Editing a minibinder against a ribosome hibernation promoting factor

The target is ribosome hibernation promoting factor from Clostridia.

Target sequence: MNITIIGRKCTPRENFKKRAEKKLAKIERFFGSDIDVKLTATVEKTSQTVEITIMHKGLIFRSQGKAVNLDDALDICVDALVRQIRKNKTRVAKRLREGNFDELIATPEVTETTEEAEELHFDVVRRKTIALKPQTLEDAILQMNLLGHKFFVFQNAESDEMEVVYAREDGGYGLIIPEFK

Starting binder: QFILDNPKAQIFPLDVTDNNGNQILELIIFPIKKDKDGKTVTYDIIIIFRDKDGKIKFEILKVEFKRQ

A model of the two together, with the target as the first chain:
């Protein structure tokens, strides 16, 4: 199990991290092999949120829990995730054999309505296609700022690859360079 | 809750709030796809964000370009 725990406006304590790892290890049993897990803990003024994304063999599971503290939010999030996995076990097994990426993206909601439609649907999804031309990082930053955007996808003229630049809250910029082989 | 079938998708957290109050949570970037000539490439990106009402929403962005 590869787990990444990220705090947004907080630093999750070791007790929380250990508790999260223990609960996620139980979920790994449903998959029968290593899973990639991302847990994001967000602390806000009136609530705390745990969001979990599991990636395994091209399947992505995501759930959210919200409560007054992170431990309760974690419990809610994990319970919802386990319920989702159990209710979709047969569909998951079929999709692992197929491996059709475009079909899975094009069907953002459950075609079977007998189980839990609201837990299996995507929210409203907008599809957009853009064509890139090579541009420098400096030009990409300028264009992002002129458009009032907080992130910007571009083809870097130096690398000839797709990169994403984003505006950090501290006034700097971050750069995402995806690596695929 | 959703199910996606892509074994090599990468997740990148962003900690940004746009001018409309949307909190951009993550980008899910899917592996490069090439056409038959190998020069036109396509990326699929899912943008996960929380709107002002606290609802989680997804946007799908398909990016195409020709390599130099």
């Amino acid at each position: 199990m590869n787990i990444t725990i990220i705090g947004r406006k907080c630093t999750p304590r070791e007790n929380f991290k250990k508790r999260a790892e223990k609960k996620l290890a139980k979920i790994e049993r449903f998959f029968g092999s290593d899973i990639d897990v991302k847990l994001t803990a967000t602390v806000e003024k009136t609530s705390q949120t745990v969001e979990i994304t599991i990636m395994h063999k091209g399947l992505i599971f995501r759930s959210q829990g919200k409560a007054v503290n992170l431990d309760d939010a974690l419990d809610i999030c994990v319970d919802a995730l386990v319920r989702q996995i159990r209710k979709n076990k047969t569909r998951v097994a079929k999709r692992l054999r197929e491996g059709n990426f475009d079909e899975l993206i094009a069907t953002p909601e459950v075609t079977e309505t007998t189980e839990e439609a609201e837990e299996l649907h995507f929210d409203v999804v907008r599809r957009k296609t853009i064509a890139l031309k090579p541009q420098t990082l400096e030009d990409a930053i300028l264009q992002m700022n002129l458009l009032g955007h907080k992130f910007f996808v571009f083809q870097n003229a130096e690398s000839d690859e797709m990169e994403v630049v984003y505006a950090r809250e501290d006034g700097g910029y971050g750069l995402i360079i995806p690596e695929f082989k | 809750q959703f199910i996606l079938d892509n074994p090599k998708a990468q997740i990148f957290p962003l900690d940004v709030t746009d001018n409309n109050g949307n909190q951009i949570l993550e980008l899910i970037i899917f592996p490069i796809k090439k056409d038959k000539d190998g020069k036109t490439v396509t990326y699929d990106i899912i943008i996960i964000f929380r709107d002002k009402d606290g609802k989680i929403k997804f946007e799908i962005l398909k990016v195409e370009f020709k390599r130099q």

All structures and binding outcomes here are computed predictions, and none has been measured.

The first round edits the binder from L to W at position 14 and I to Q at 56. L14 rests against target F151 and Y166, while I56 only grazes the target. With these edits, the binder is predicted to grip worse, so the starting design remains the template. W14 adds target K150, but the pose shifts, perhaps to accommodate the larger ring.

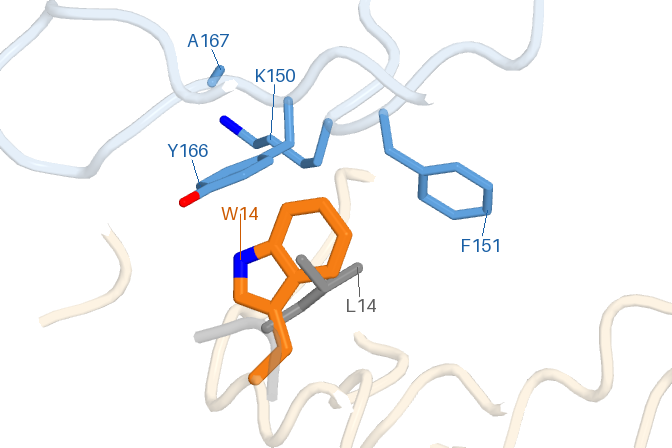
L to W at 14 beside target K150, F151 and Y166, with the old side chain gray, the new one orange and target residues blue. These views use one predicted model apiece and draw its polar contacts as dashes; some don't hold up in repeat predictions, and the text doesn't count them.

Next come F to R at position 2, L to Y at 4, D to L at 44 and V to A at 63. F2 touches target R62 and F122, L4 pairs with L59 and I60, D44 brushes D102, and V63 sits among I130, L132, V153 and M162. Judged against the template, the predicted hold is neither firmer nor looser, and the edits are dropped. Positions 2 and 4 disengage and A63 no longer reaches V153 or M162. A new salt bridge from binder K39 to target D160 may compensate.

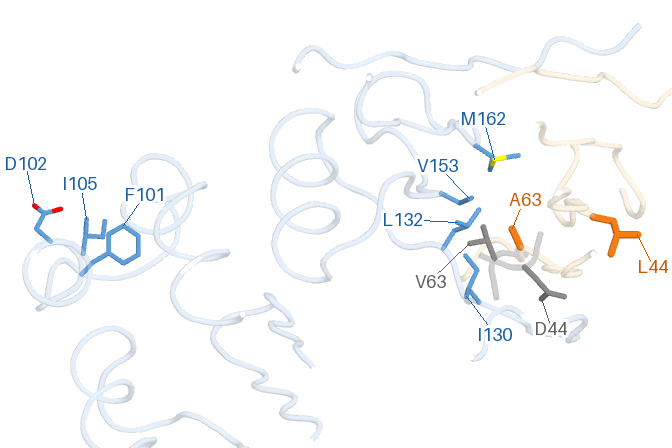
V to A at 63 and D to L at 44, with target D102, I130, L132, V153 and M162.

The third round tries L to I at position 14, V to I at 16, F to Y at 58 and K to R at 62. L14 meets target F151 and Y166, V16 meets K150, F58 meets F122, and K62 pairs with the backbone of K128 and I130. The set is predicted to help binding and becomes the template. I14 gives up F151, but the longer I16 reaches Y166 and Y58 gains backbone hydrogen bonding with V125. Either gain could contribute, though neither is tested alone.

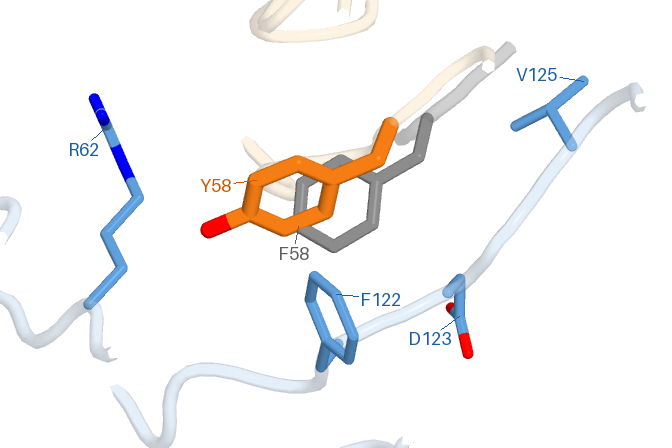
F to Y at 58, with target F122, D123 and V125.

Round four makes L to E at position 61 and Q to L at 68. L61 lies against target K128 and I130, and Q68 touches P134 and hydrogen bonds with D160. This binder is expected to grip far worse. In a shifted pose, E61 moves to target R126 and L68 to K133. Putting charge beside nonpolar I130 and losing the bond to D160 are both plausible costs.

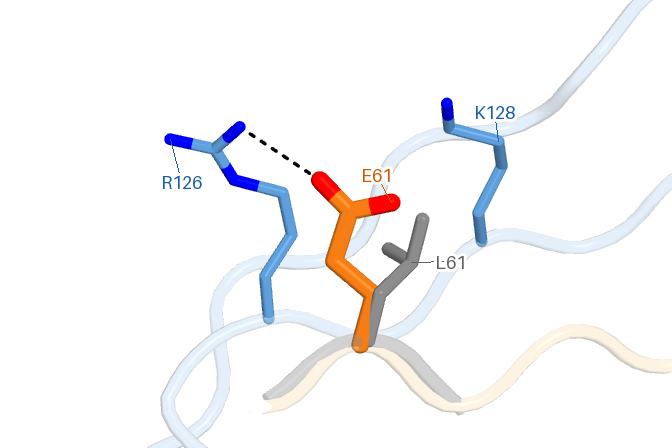
L to E at 61, with target R126 and K128.

Round five brings D to L at position 5 and N to D at 20, where neither old residue has a steady partner in the template. The modelled hold is firmer, and both edits are kept. The pose shifts, and L5 settles against target L59 and R95, with a backbone hydrogen bond to the latter. D20 stays unengaged, so the leucine's nonpolar contact is the likelier source of the gain.

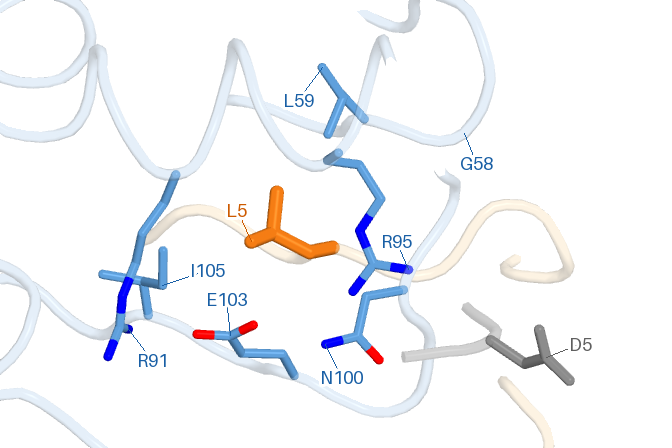
D to L at 5, with target G58, L59, R91 and R95.

Round six pairs K to D at position 8 with F to L at 65. K8 skims target F180, while F65 nestles among L132, Q155, E161 and M162. The pair is predicted to hurt binding greatly. D8 remains peripheral, L65 loses E161, and binder Q10 slips off target E179. Leucine may fill this site less well than an aromatic ring.

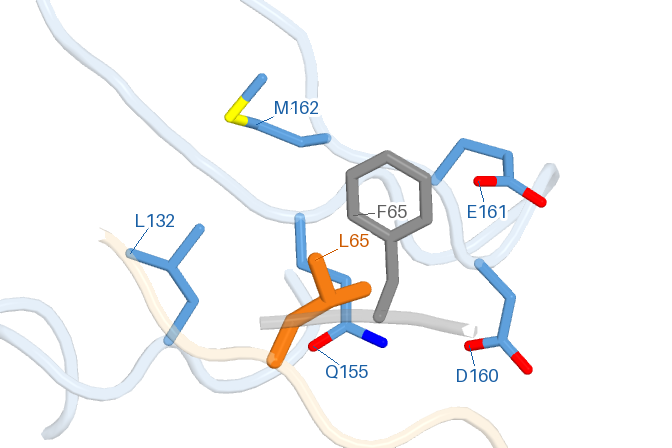
F to L at 65, with target L132, Q155, E161 and M162.

Round seven repeats K to D at position 8, near target F180, alongside N to P at 19. N19 hydrogen bonds to the backbone of target G148. With these edits, the computed grip is worse. Proline cannot donate that bond, and binder Q10 again loses its packing with target E179. An aspartate near the acidic E179 might also be unfavorable.

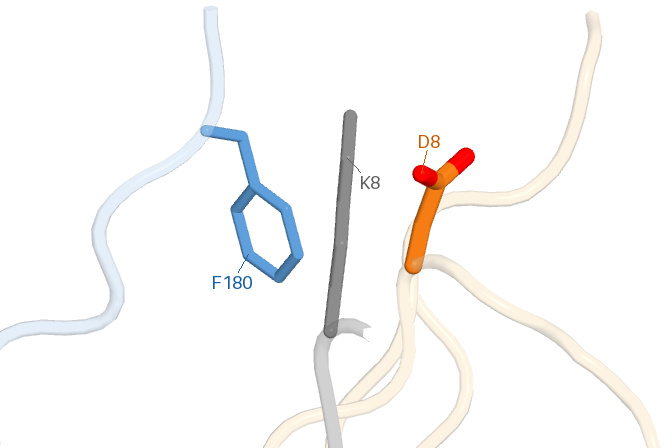
K to D at 8, with target F180.

Round eight combines N to P at position 19 with F to L at 65, replacing the residues that meet target G148 and the L132 patch. Against the template, the predicted hold is looser. The G148 bond and E161 contact disappear, and binder Q68 leaves target P134. Q10 loses its E179 packing here too, so that loss does not require aspartate at 8.

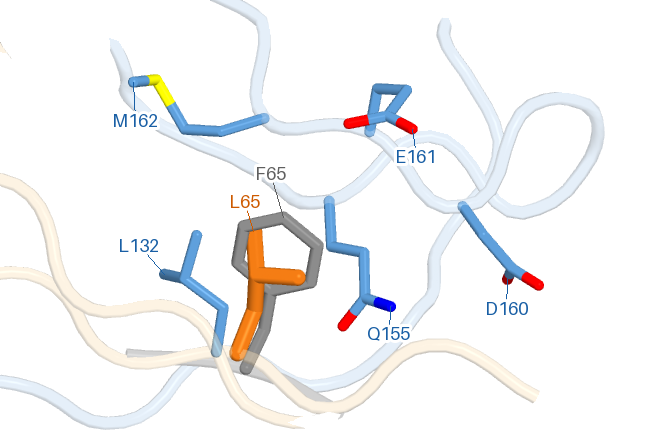
F to L at 65, with target L132, Q155, D160, E161 and M162.

Round nine joins K to D at position 8 with F to Y at 30. Both old residues only brush target F180. The pair is predicted to hurt binding. The new residues are just as peripheral, and apart from Q10 losing E179 again, the contacts explain little. Every variant with D8 has fallen behind, which suggests, without proving, that the charge reversal is costly.

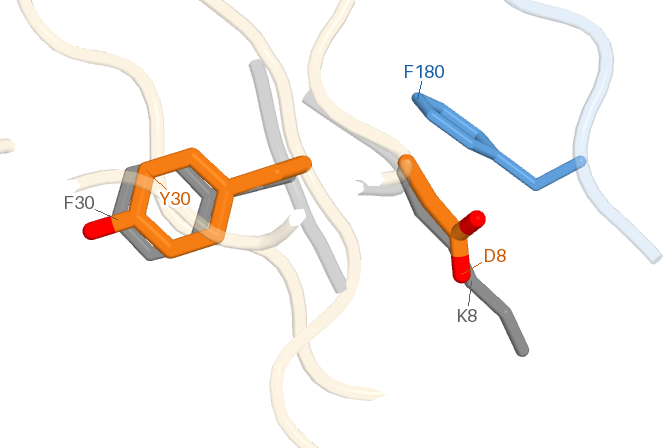
K to D at 8 and F to Y at 30, with target F180.

Round ten makes F to I at position 12 and P to E at 13. F12 lies against target I176 and P178, and P13 has no steady partner. With this pair, the binder is expected to grip far worse. I12 keeps both neighbors and E13 forms a salt bridge with target K38, but the pose shifts, and binder T17 and N19 lose their hydrogen bonds to target E169 and G148. The new bridge apparently cannot repay that disruption.

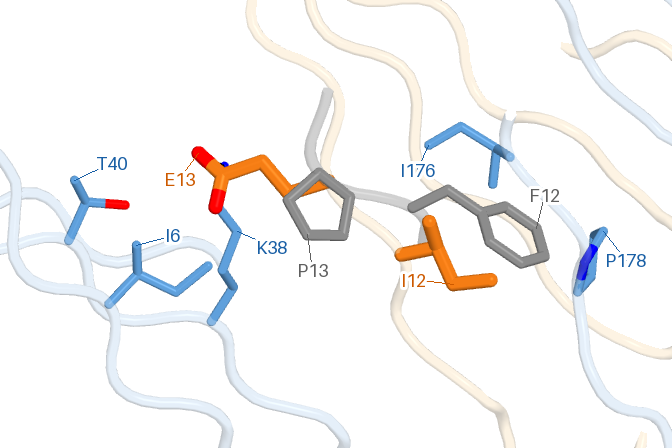
F to I at 12 and P to E at 13, with target I6, K38, I176 and P178.

Round eleven tries F to L at position 2, L to F at 5, I to V at 16 and E to P at 26. F2 grazes the target around F61, L5 meets L59 and R95, I16 meets K150 and Y166, and E26 forms a salt bridge with R62. The modelled hold is looser than the template's. Positions 2, 5 and 26 have no steady contact and V16 falls short of Y166, so the cost may be shared.

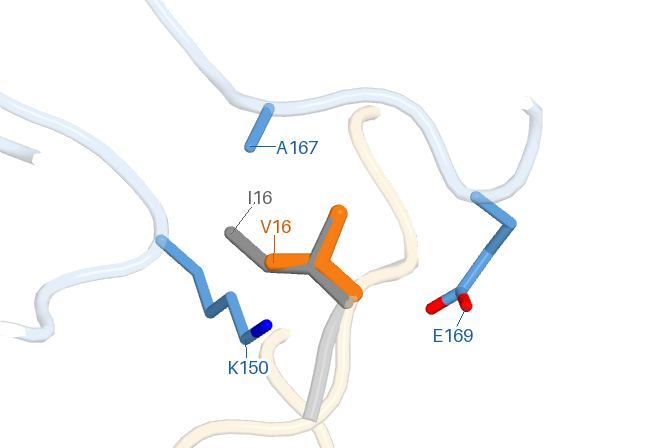
I to V at 16, with target K150, A167 and E169.

Round twelve makes N to P at position 19 and I to P at 48. N19 bonds to target G148, and I48 just reaches target R62. The pair is predicted to help binding and is carried forward. Neither proline makes a firm contact, but in a shifted pose binder L5 gains target I60, I14 bonds to K38, and D15 gains I6. The benefit is probably indirect, perhaps through backbone shape. P19 also appears in two weaker variants, so its effect may depend on its partner.

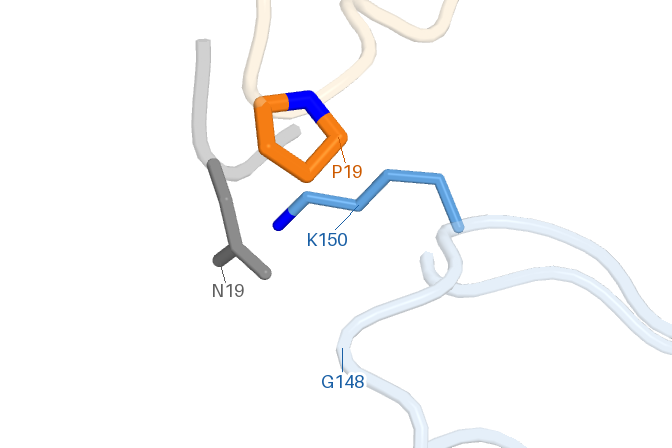
N to P at 19, with target G148 and K150.

Round thirteen brings Q to N at position 10, D to W at 15, L to M at 27 and Q to W at 68. Q10 hydrogen bonds to target E179, D15 forms a salt bridge with R8, L27 touches V164, and Q68 bonds to D160. The predicted grip is far worse. The complex cannot be modelled reliably, so the new contacts are unknown. Replacing polar residues with bulky tryptophans is one possible cause.

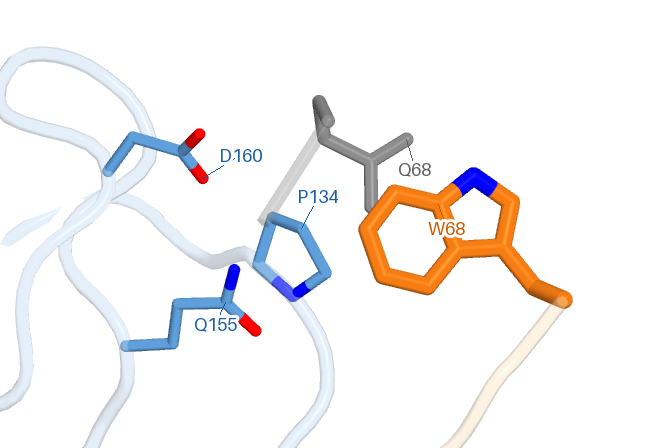
Q to W at 68, laid onto the template's pose, with target P134, Q155 and D160.

Round fourteen makes I to H at position 3 and I to A at 29. I3 lies along target I60, backbone to backbone, and I29 touches M162 and P178. Judged against the template, the computed hold is looser. H3 disengages, binder Q1 loses its bonds to target R62 and Q84, and A29 no longer reaches M162. Both sites seem to suit a substantial nonpolar side chain.

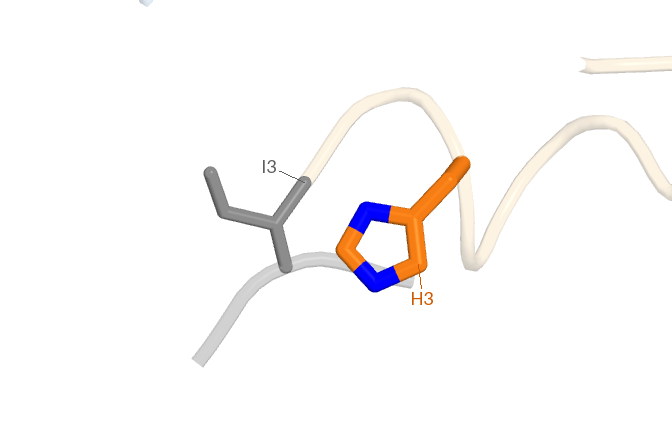
I to H at 3, with no target residue close enough to draw.

Round fifteen tries F to M at position 2, I to A at 16, Y to D at 58 and R to Y at 62. F2 sits against target L59, F61, N88 and R91, I16 against K150, F151 and Y166, and Y58 against F122, D123 and V124, while R62 pairs with K128 and I130. The set is predicted to hurt binding greatly. Backbone pairing at 58 and 62 survives, but M2 disengages, A16 keeps only K150, and D58 loses F122. Lost packing against the target's aromatic rings is a likely reason.

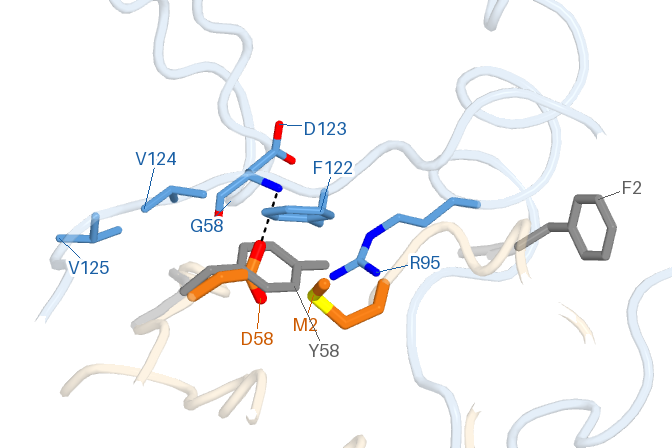
F to M at 2 and Y to D at 58, with target G58, R95, F122, D123, V124 and V125.

The best design is the one from round twelve, predicted to bind far better than the start. It carries L5, I14, I16, P19, D20, P48, Y58 and R62.

Final binder: QFILLNPKAQIFPIDITDPDGNQILELIIFPIKKDKDGKTVTYDIIIPFRDKDGKIKYEILRVEFKRQ

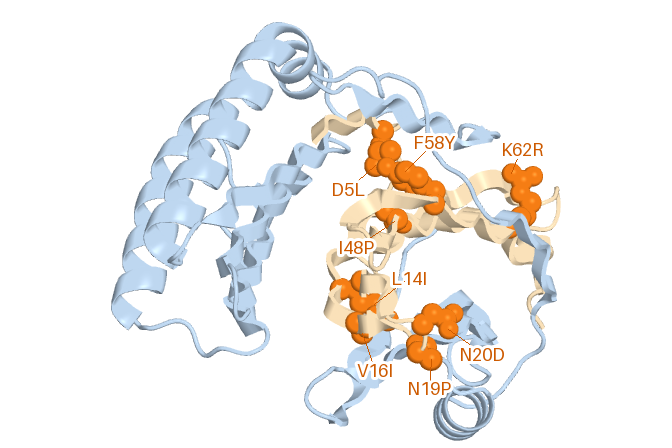
The final complex, with the target pale blue, the binder pale orange and side chains that differ from the start as orange spheres.

The predictions favor a binder that pairs strands with the target in two places: binder positions 1 to 5 along target G58 to R62, and 58 to 64 along target D123 to L132. Around that backbone they favor nonpolar packing, with binder I3 and L5 by target I60, I16 by F151 and Y166, I29 by M162, and L61 by K128, plus aromatic rings at 2, 12, 58 and 65. Polar partners suit the edges, with binder Q10, D15, E26 and Q68 meeting target E179, R8, R62 and D160.

The predictions disfavor smaller side chains at 16, 29 and 65, acidic ones at 8, 13, 58 and 61, and tryptophan at 14, 15 or 68. Because every edit arrives with others, these preferences are inferences from combinations.